The target was a PocR domain-containing protein from the Patescibacteria group, possibly a single domain of it: MAEKQFSERARWFLQNLQRLQDDFAESVGGQIVTTDKEGNLVTKMSGAQRVCKLIMGTEKGKTKCGEAYKTALSLVKTMKEPAFMDCYAGYASLWVPIKINGKIVGSITGCGGRYDRGESREALREKFSKLADELGISDKEDFLKAAVDEIKPVVTLAEEEVLKEVFGE

The starting design was a 70-residue minibinder: NAKAAIKRAVAKFQAFAIMAEVLQFGKDADVEEKRRELEKVLEEKEIDEKERKELLKRFDNFVELVKAYN

Folding the sequences together gives this model.
């Protein structure tokens, strides 16, 4: 088999997967990414929010988010059903398996949903200030703006209760 | 109402997953089988008729794109 033919088909698939994902993210107004079966990103994040760009711009953030992705894929492969969990930063994420011939080959995730639990802006800023320190982020005020003020979508308490009921804690 | 919102979100992500599966097969995709899977997801998640029609139309338009690529 010619290596170039395999590479061309893989490139075609990845390019069109990225386009499909971009269109989907625009349609739902969300942050969307697709992974392989080990949790490695195979697309660029569509609708990527600044807070995630800032976190992933640090070495520790890349490591911690990657660990969360691997955990999510392990759960999806075990359950063979959609999974819901918090990301490294404590935002909501939904993981839905992509199946080929009954086998899970990857997952699509919607992430970056901030929980609306009635916390004051100051309480949220304190929480994310600690995260900024953990990540070694130098421009902390810019990070807090991204993490607290700009982040969308918002997950309501009622939605969180349904997620807990359906997906567990 | 929050339950409906969550079901709708999950259904939309499952619809994307089905379209990604179609993309994987390309022109060899069993489109009718995948369309039936999508219809089943939309029924199970109790998606209303208007939104079902919109999602199925998106699927059909996507299939045309995949087949045109060759």
């Amino acid at each position: 088999m010619a290596e170039k033919q395999f590479s061309e088909r893989a490139r075609w698939f990845l390019q069109n997967l990225q386009r499909l994902q971009d269109d989907f993210a625009e349609s739902v107004g969300g942050q969307i990414v697709t992974t392989d079966k080990e949790g490695n990103l195979v697309t660029k994040m569509s609708g990527a929010q600044r807070v995630c760009k800032l976190i992933m711009g640090t070495e520790k953030g890349k490591t911690k988010c990657g660990e969360a992705y691997k955990t999510a894929l392990s759960l999806v492969k075990t359950m063979k059903e959609p999974a819901f969990m918090d990301c490294y930063a404590g935002y909501a994420s939904l993981w839905v398996p992509i199946k080929i011939n009954g086998k899970i080959v990857g997952s699509i995730t919607g992430c970056g949903g901030r929980y609306d639990r009635g916390e004051s802006r100051e309480a949220l800023r304190e929480k994310f200030s600690k995260l900024a320190d953990e990540l070694g982020i130098s421009d902390k005020e810019d990070f807090l703006k991204a993490a607290v003020d700009e982040i969308k979508p918002v997950v309501t308490l009622a939605e969180e209760e349904v997620l807990k009921e359906v997906f567990g804690e | 109402n929050a339950k409906a919102a969550i079901k709708r979100a999950v259904a939309k992500f499952q619809a994307f997953a089905i379209m990604a599966e179609v993309l994987q097969f390309g022109k060899d995709a069993d489109v009718e089988e995948k369309r039936r899977e999508l219809e089943k997801v939309l029924e199970e998640k109790e998606i209303d008729e208007k939104e079902r029609k919109e999602l199925l139309k998106r699927f059909d338009n996507f299939v045309e794109l995949v087949k045109a690529y060759n």

The site was a largely hydrophobic surface formed by target helices and strands. The binder's first helix began against target Glu159, Val162 and Leu163, passed between strand residues (Ile32, Leu94, Val96, Ile108) and helical Leu20 and Phe24, and ended near target Trp12, Phe13 and Ile100. The binder's third helix added contacts with target Trp12 and Leu20. All structures, and every gain, loss or lack of effect, were computed rather than measured. Each design was made from and compared with the best one so far, called the parent.

The first design combined Phe13Met + Leu23Val in the binder's first helix. Binder Phe13 had occupied a pocket lined by target Phe24, Ile32, Leu94, Val96, Ile108, Thr109 and Gly110, while binder Leu23 had lain against target Trp12, Phe13, Asn16 and Leu17. Predicted binding was reduced. The methionine no longer reached target Phe24 or Gly110, and the valine lost target Asn16 and Leu17. Looser packing was a plausible cause, but the two effects could not be separated.

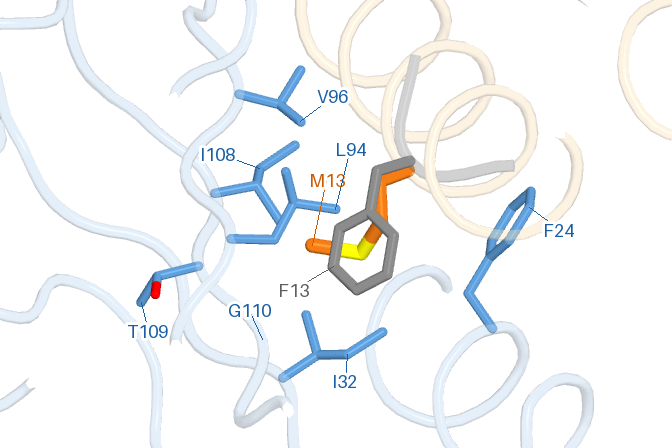
Phe13Met is shown with the old side chain in gray, the new one in orange, and target residues, including Phe24, Leu94 and Ile108, in blue. These views use one predicted model apiece and draw its polar contacts as dashes; the text counts only contacts that most of the models share.

Leu23Met changed only the leucine that met target Trp12, Phe13, Asn16 and Leu17. The design ranked about the same as the parent, which was retained. Methionine kept all these partners, and the backbone of binder Phe25 gained a hydrogen bond to target Arg9. A flexible, nonpolar side chain of similar volume apparently served as well as leucine.

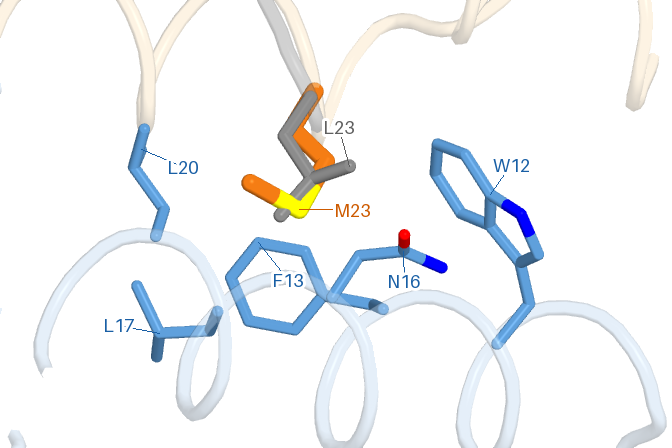
Leu23Met is shown with target Trp12, Phe13, Asn16, Leu17 and Leu20.

Ala5His + Gln14Trp altered two binder residues at the margin of the interface. The alanine had only grazed target Glu159, as the glutamine had target Pro82 and Val96. The pair was computed to be unfavorable. Histidine remained marginal, whereas tryptophan settled against target Pro82 and Val96, and binder Val10 shifted from target Leu94 to Phe167. The bulky indole may have displaced neighboring packing, although neither change was tested alone.

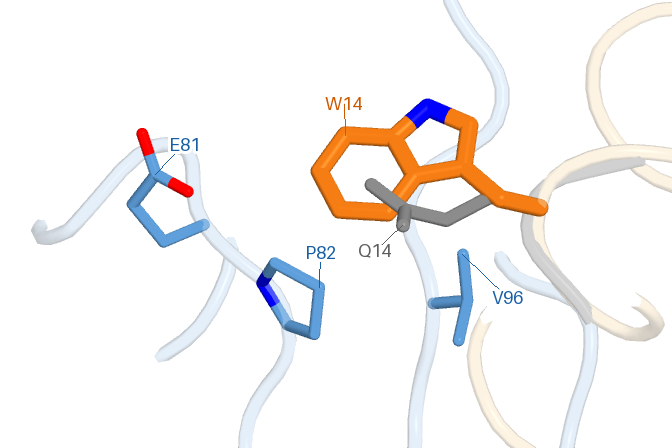
Gln14Trp is shown beside target Glu81, Pro82 and Val96.

Leu23Ala left a methyl group where the binder's leucine had contacted target Trp12, Phe13, Asn16 and Leu17. This was a much poorer predicted binder. Alanine reached only target Phe13, and farther along the helix, contacts from binder Val10 to target Leu94 and from binder Phe13 to target Thr109 disappeared. Alanine was probably too small to cover this nonpolar patch of the target helix.

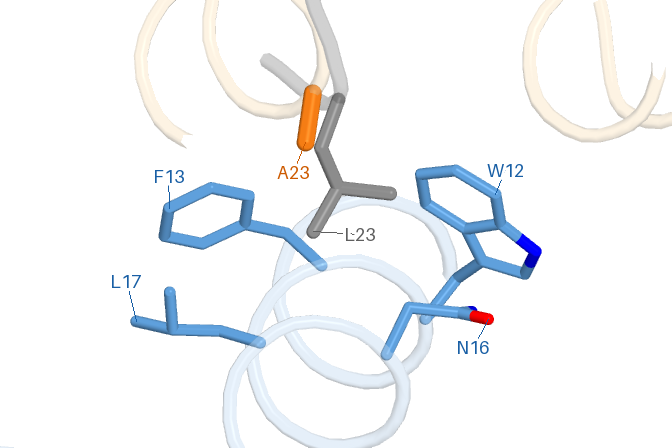
Leu23Ala is shown with target Trp12, Phe13, Asn16 and Leu17.

Leu23Lys put a long, positively charged side chain in place of the same leucine, facing the patch around target Trp12 and Leu17. The design ranked worse. Lysine retained only target Phe13, and binder Glu21 and Gln24 also lost packing, although binder Phe62 gained some. Since the similarly long methionine had been tolerated, the likely problem was the cost of bringing a charge against a mostly hydrophobic surface.

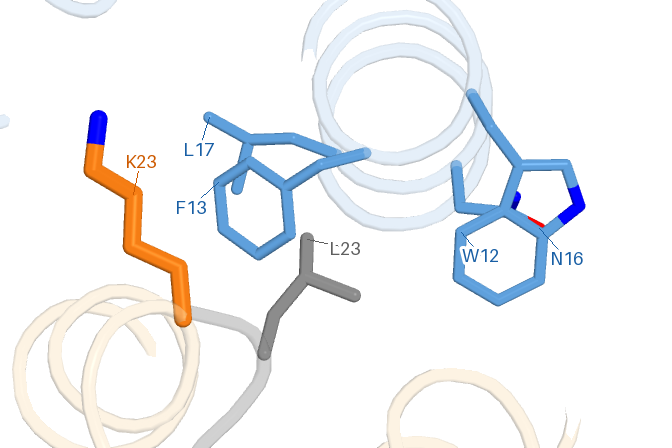
Leu23Lys is shown against target Trp12, Phe13, Asn16 and Leu17.

Val10Phe enlarged a residue of the binder's first helix that had rested on target Leu94. Predicted binding was sharply reduced. The ring contacted target Pro82 and Phe167 and gave up Leu94. This suggested that the space over the strand could accommodate a compact aliphatic group, whereas a rigid aromatic ring had to find room elsewhere.

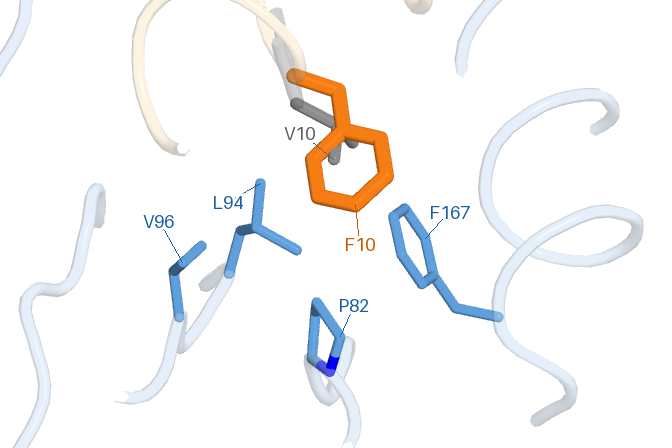
Val10Phe is shown among target Pro82, Leu94, Val96 and Phe167.

Ala2Ser added a hydroxyl near the binder's amino terminus, where alanine had touched target Ala158 and Glu159. Predicted binding was essentially unchanged, and the change was not kept. Serine had the same partners and formed no new hydrogen bond to the target, consistent with an edge position that accepted either small residue.

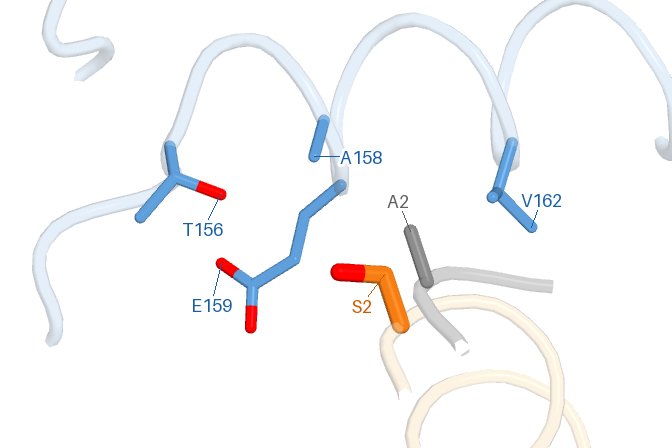
Ala2Ser is shown near target Thr156, Ala158, Glu159 and Val162.

Met19Phe introduced a ring late in the binder's first helix, where methionine had lain on target Leu20. The effect was computed to be neutral, so the parent stood. Phenylalanine met the same leucine, and a new backbone hydrogen bond from binder Leu23 to target Arg9 brought no evident benefit. Either hydrophobic side chain seemed able to cover this spot.

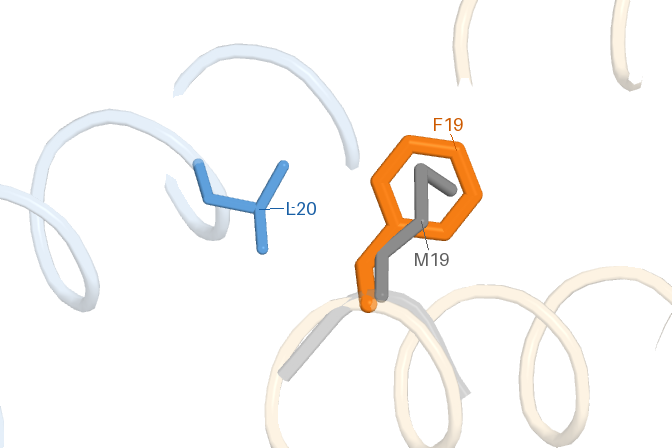
Met19Phe is shown next to target Leu20.

Phe13Trp enlarged the binder ring seated between target Phe24 and the strands bearing Ile32, Leu94, Val96 and Ile108. The design was expected to be a weaker binder. Tryptophan preserved the strand contacts but exchanged target Phe24 for Val28, and binder Glu21 lost its packing against target Ile100. The pocket may have admitted the larger ring only with some strain on the position of the helix.

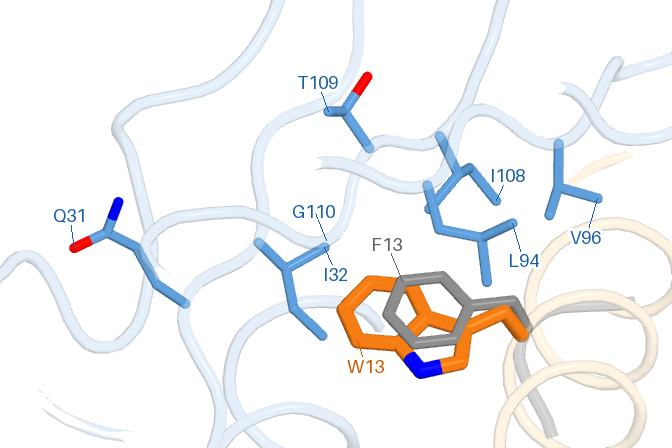
Phe13Trp is shown with target residues including Ile32, Leu94, Val96 and Ile108.

Ala2Tyr + Glu21Tyr changed both ends of the binder's first helix. The alanine had touched target Ala158 and Glu159, and the glutamate had lain along target Lys99 and Ile100, hydrogen bonding to the Lys99 backbone. The design ranked far worse. It could not be placed reliably on the target, so its contacts were unknown. Crowding at position 2 and loss of the glutamate's hydrogen bond were both possible causes, but neither could be confirmed.

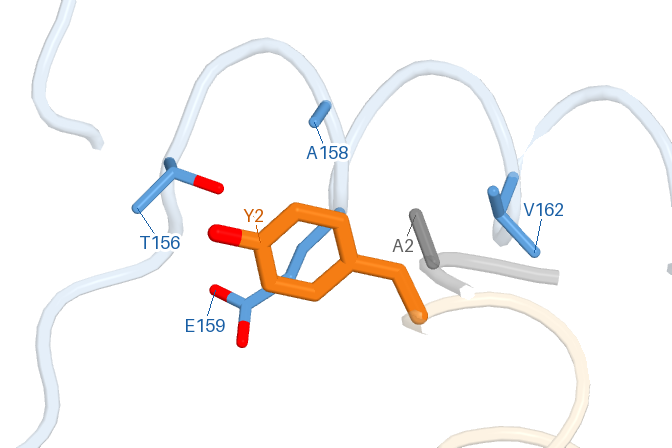
Ala2Tyr is shown with target Thr156, Ala158, Glu159 and Val162.

Phe13Val + Tyr69Arg replaced the binder ring in the strand-lined pocket and a third-helix tyrosine that had leaned on target Trp12. Predicted binding was about the same, and the starting design remained the parent. Valine touched only target Leu94, Val96 and Ile108, while arginine stayed on target Trp12. Binder Ala15 and Phe16 picked up target Phe24 and Ile32, respectively. These neighbors may have made up for the missing ring, though a contribution from the arginine could not be excluded.

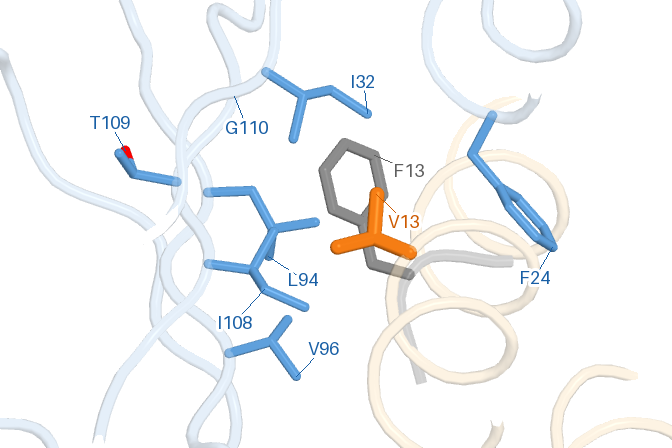
Phe13Val is shown with target residues including Phe24, Ile32, Leu94, Val96 and Ile108.

Lys12Leu removed a charge from the binder's first helix at a position that had contacted target Phe24. Predicted binding was improved, and this design became the parent. Leucine met the same residue, so the gain was not explained by a new partner. More likely, a wholly nonpolar side chain suited the aromatic ring better and avoided the cost of partly shielding a charge from water.

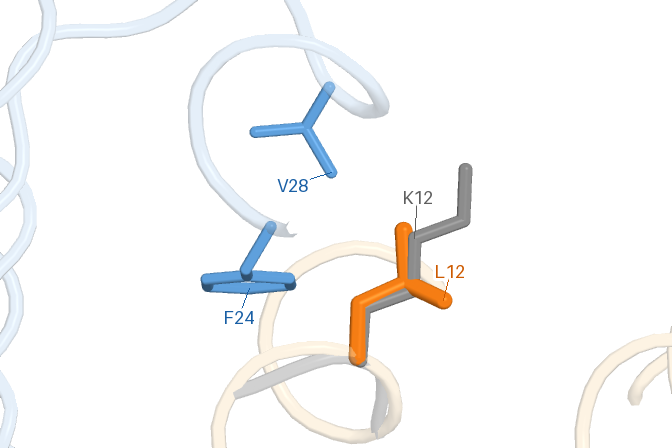
Lys12Leu is shown beside target Phe24 and Val28.

Leu23Trp was made in this new parent, in which binder Leu23 contacted target Trp12, Phe13, Asn16 and Leu17 and formed a backbone hydrogen bond to target Arg9. The change was computed to be strongly unfavorable. Tryptophan touched only target Phe13, and the hydrogen bonds from binder positions 23 and 24 to target Arg9 were lost, as was one from binder Arg58 to target Ser27. The indole was probably too bulky for a patch that had best accommodated medium-sized nonpolar residues.

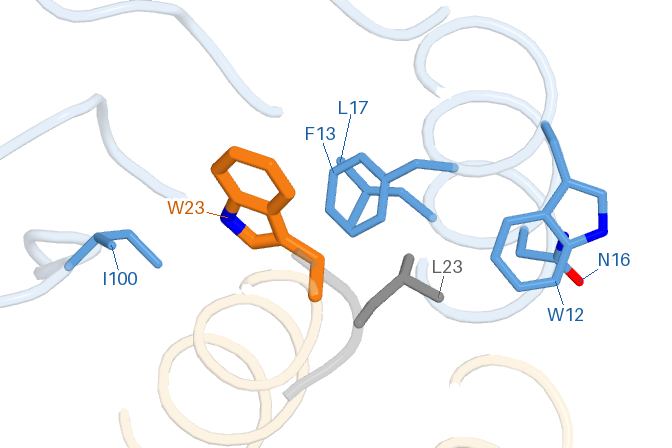
Leu23Trp is shown with target Trp12, Phe13, Asn16, Leu17 and Ile100.

Ala9Ile + Arg58Lys involved two binder helices. The alanine, in the first, had made only glancing contact with target Leu94, and the arginine, in the third, had hydrogen bonded to target Ser27. The result was a better predicted binder, and both changes were carried forward with Lys12Leu. Isoleucine reached target Val28, while lysine scarcely contacted target Ser27. Added hydrophobic packing may have outweighed the lost hydrogen bond, but the gain could be assigned only to the pair.

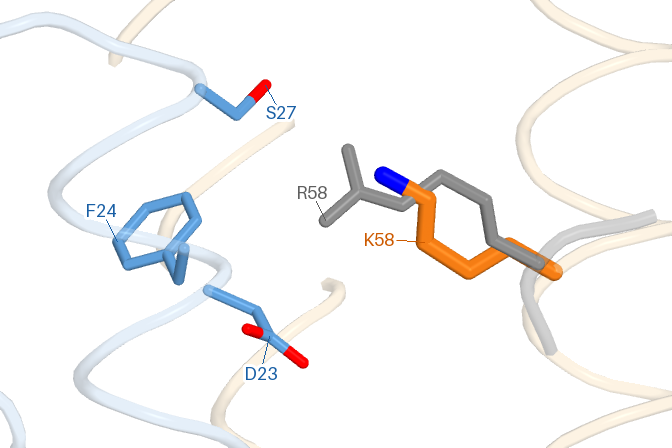
Arg58Lys is shown near target Asp23, Phe24 and Ser27.

Val10Ile + Tyr69Glu changed a binder valine that by then touched target Pro82, Leu94 and Phe167, together with the tyrosine on target Trp12. The design ranked level with the parent and was not adopted. Isoleucine kept target Leu94 and Phe167, and glutamate traded packing on target Trp12 for a hydrogen bond to target Asn16. Each change may have been harmless, or their effects may have canceled.

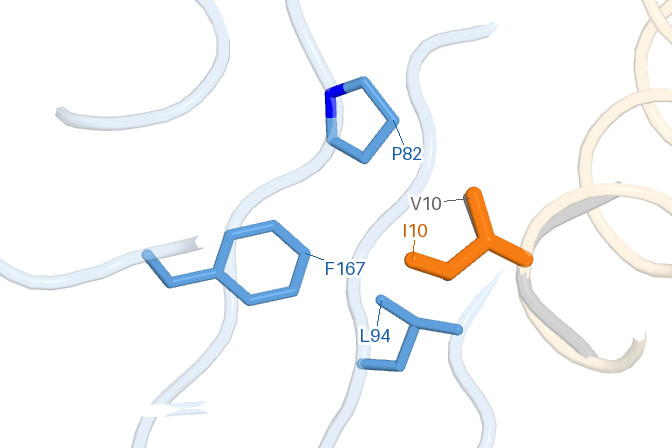
Val10Ile is shown among target Pro82, Leu94 and Phe167.

Gly26Asn + Tyr69Trp replaced a binder loop glycine that had brushed target Arg9 and, again, the tyrosine lying against target Trp12. Predicted binding was reduced. Asparagine made no consistent contact with the target, tryptophan remained on target Trp12, and binder Asn70 gained a hydrogen bond to target Arg9. These contacts did not account for the decline, which could have come from either change.

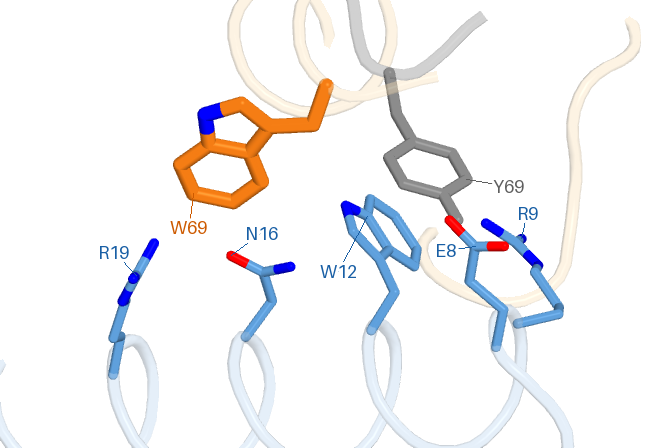
Tyr69Trp is shown with target Glu8, Arg9, Trp12, Asn16 and Arg19.

Ala17Met lengthened a residue of the binder's first helix that had been in light contact with target Val96, Pro97, Ile98 and Ile108. The design was expected to bind about as well as the parent, which was kept. Methionine packed against target Ile108, and binder Leu12 and Phe13 gained target Val28. However, binder Val10 lost target Pro82 and Leu94, and binder Phe13 lost target Phe24. Packing appeared to have been redistributed without net benefit.

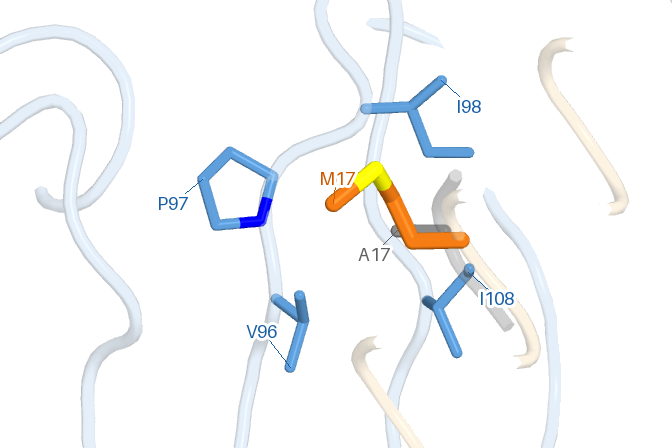
Ala17Met is shown beside target Val96, Pro97, Ile98 and Ile108.

Phe25Gln placed a polar amide at the end of the binder's first helix, where the ring had rested on target Ile100. Predicted binding was greatly improved, and the change was kept. Glutamine still contacted target Ile100. Farther away, binder Arg8 gained a hydrogen bond to the backbone of target Ser27, and binder Leu12 extended onto target Ser27 and Val28, while binder Ile9 lost target Val28 and binder Phe13 lost target Phe24. Glutamine may have suited a partly exposed helix end and let the helix settle differently, but the local contact did not explain so large an effect.

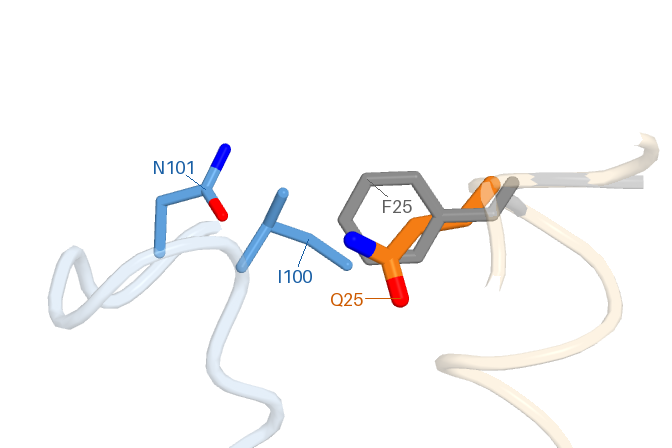
Phe25Gln is shown next to target Ile100 and Asn101.

The best design overall carried Ala9Ile + Lys12Leu + Phe25Gln + Arg58Lys. It ranked far better than the starting design, and its interface was predicted with confidence. Its sequence was: NAKAAIKRIVALFQAFAIMAEVLQQGKDADVEEKRRELEKVLEEKEIDEKERKELLKKFDNFVELVKAYN

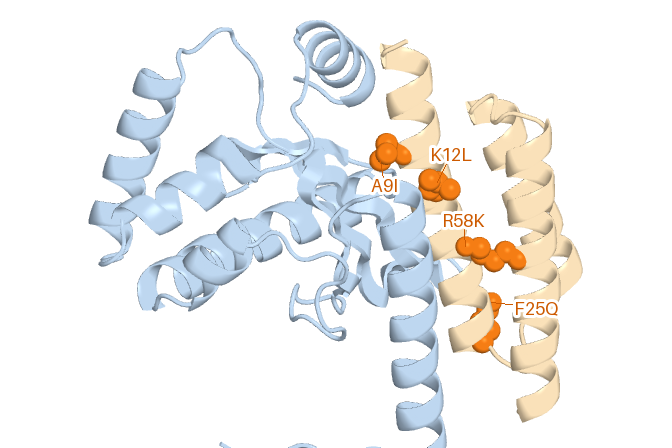
The final complex is shown with the target in pale blue, the binder in pale orange, and side chains that differ from the start as orange spheres.

Taken together, the predictions favored a binder whose first helix presented a well-fitted hydrophobic face. In the final model, binder Ile6 lay on target Val162 and Leu163, binder Val10 and Phe13 covered the strands, and binder Phe16 and Met19 met target Leu20 and Phe24, with support from the third helix. Binder position 23 had the clearest requirement: leucine or methionine, medium-sized and nonpolar, against target Trp12, Phe13 and Leu17. Position 12 favored leucine over lysine beside target Phe24, and position 10 suited a compact, branched aliphatic residue. Phenylalanine served at position 13, although valine was tolerated alongside Tyr69Arg.

Toward the edges, the predictions favored glutamine over phenylalanine at binder position 25, and Ile9 with Lys58 as a pair. The best design also retained a small residue at position 2 and the hydrogen bond from binder Glu21 to the backbone of target Lys99. The predictions disfavored alanine, lysine or tryptophan at binder position 23, phenylalanine at 10, tryptophan at 13, and tyrosines at 2 and 21 together. Matching the size and polarity of each side chain to its site appeared to matter more than adding bulk.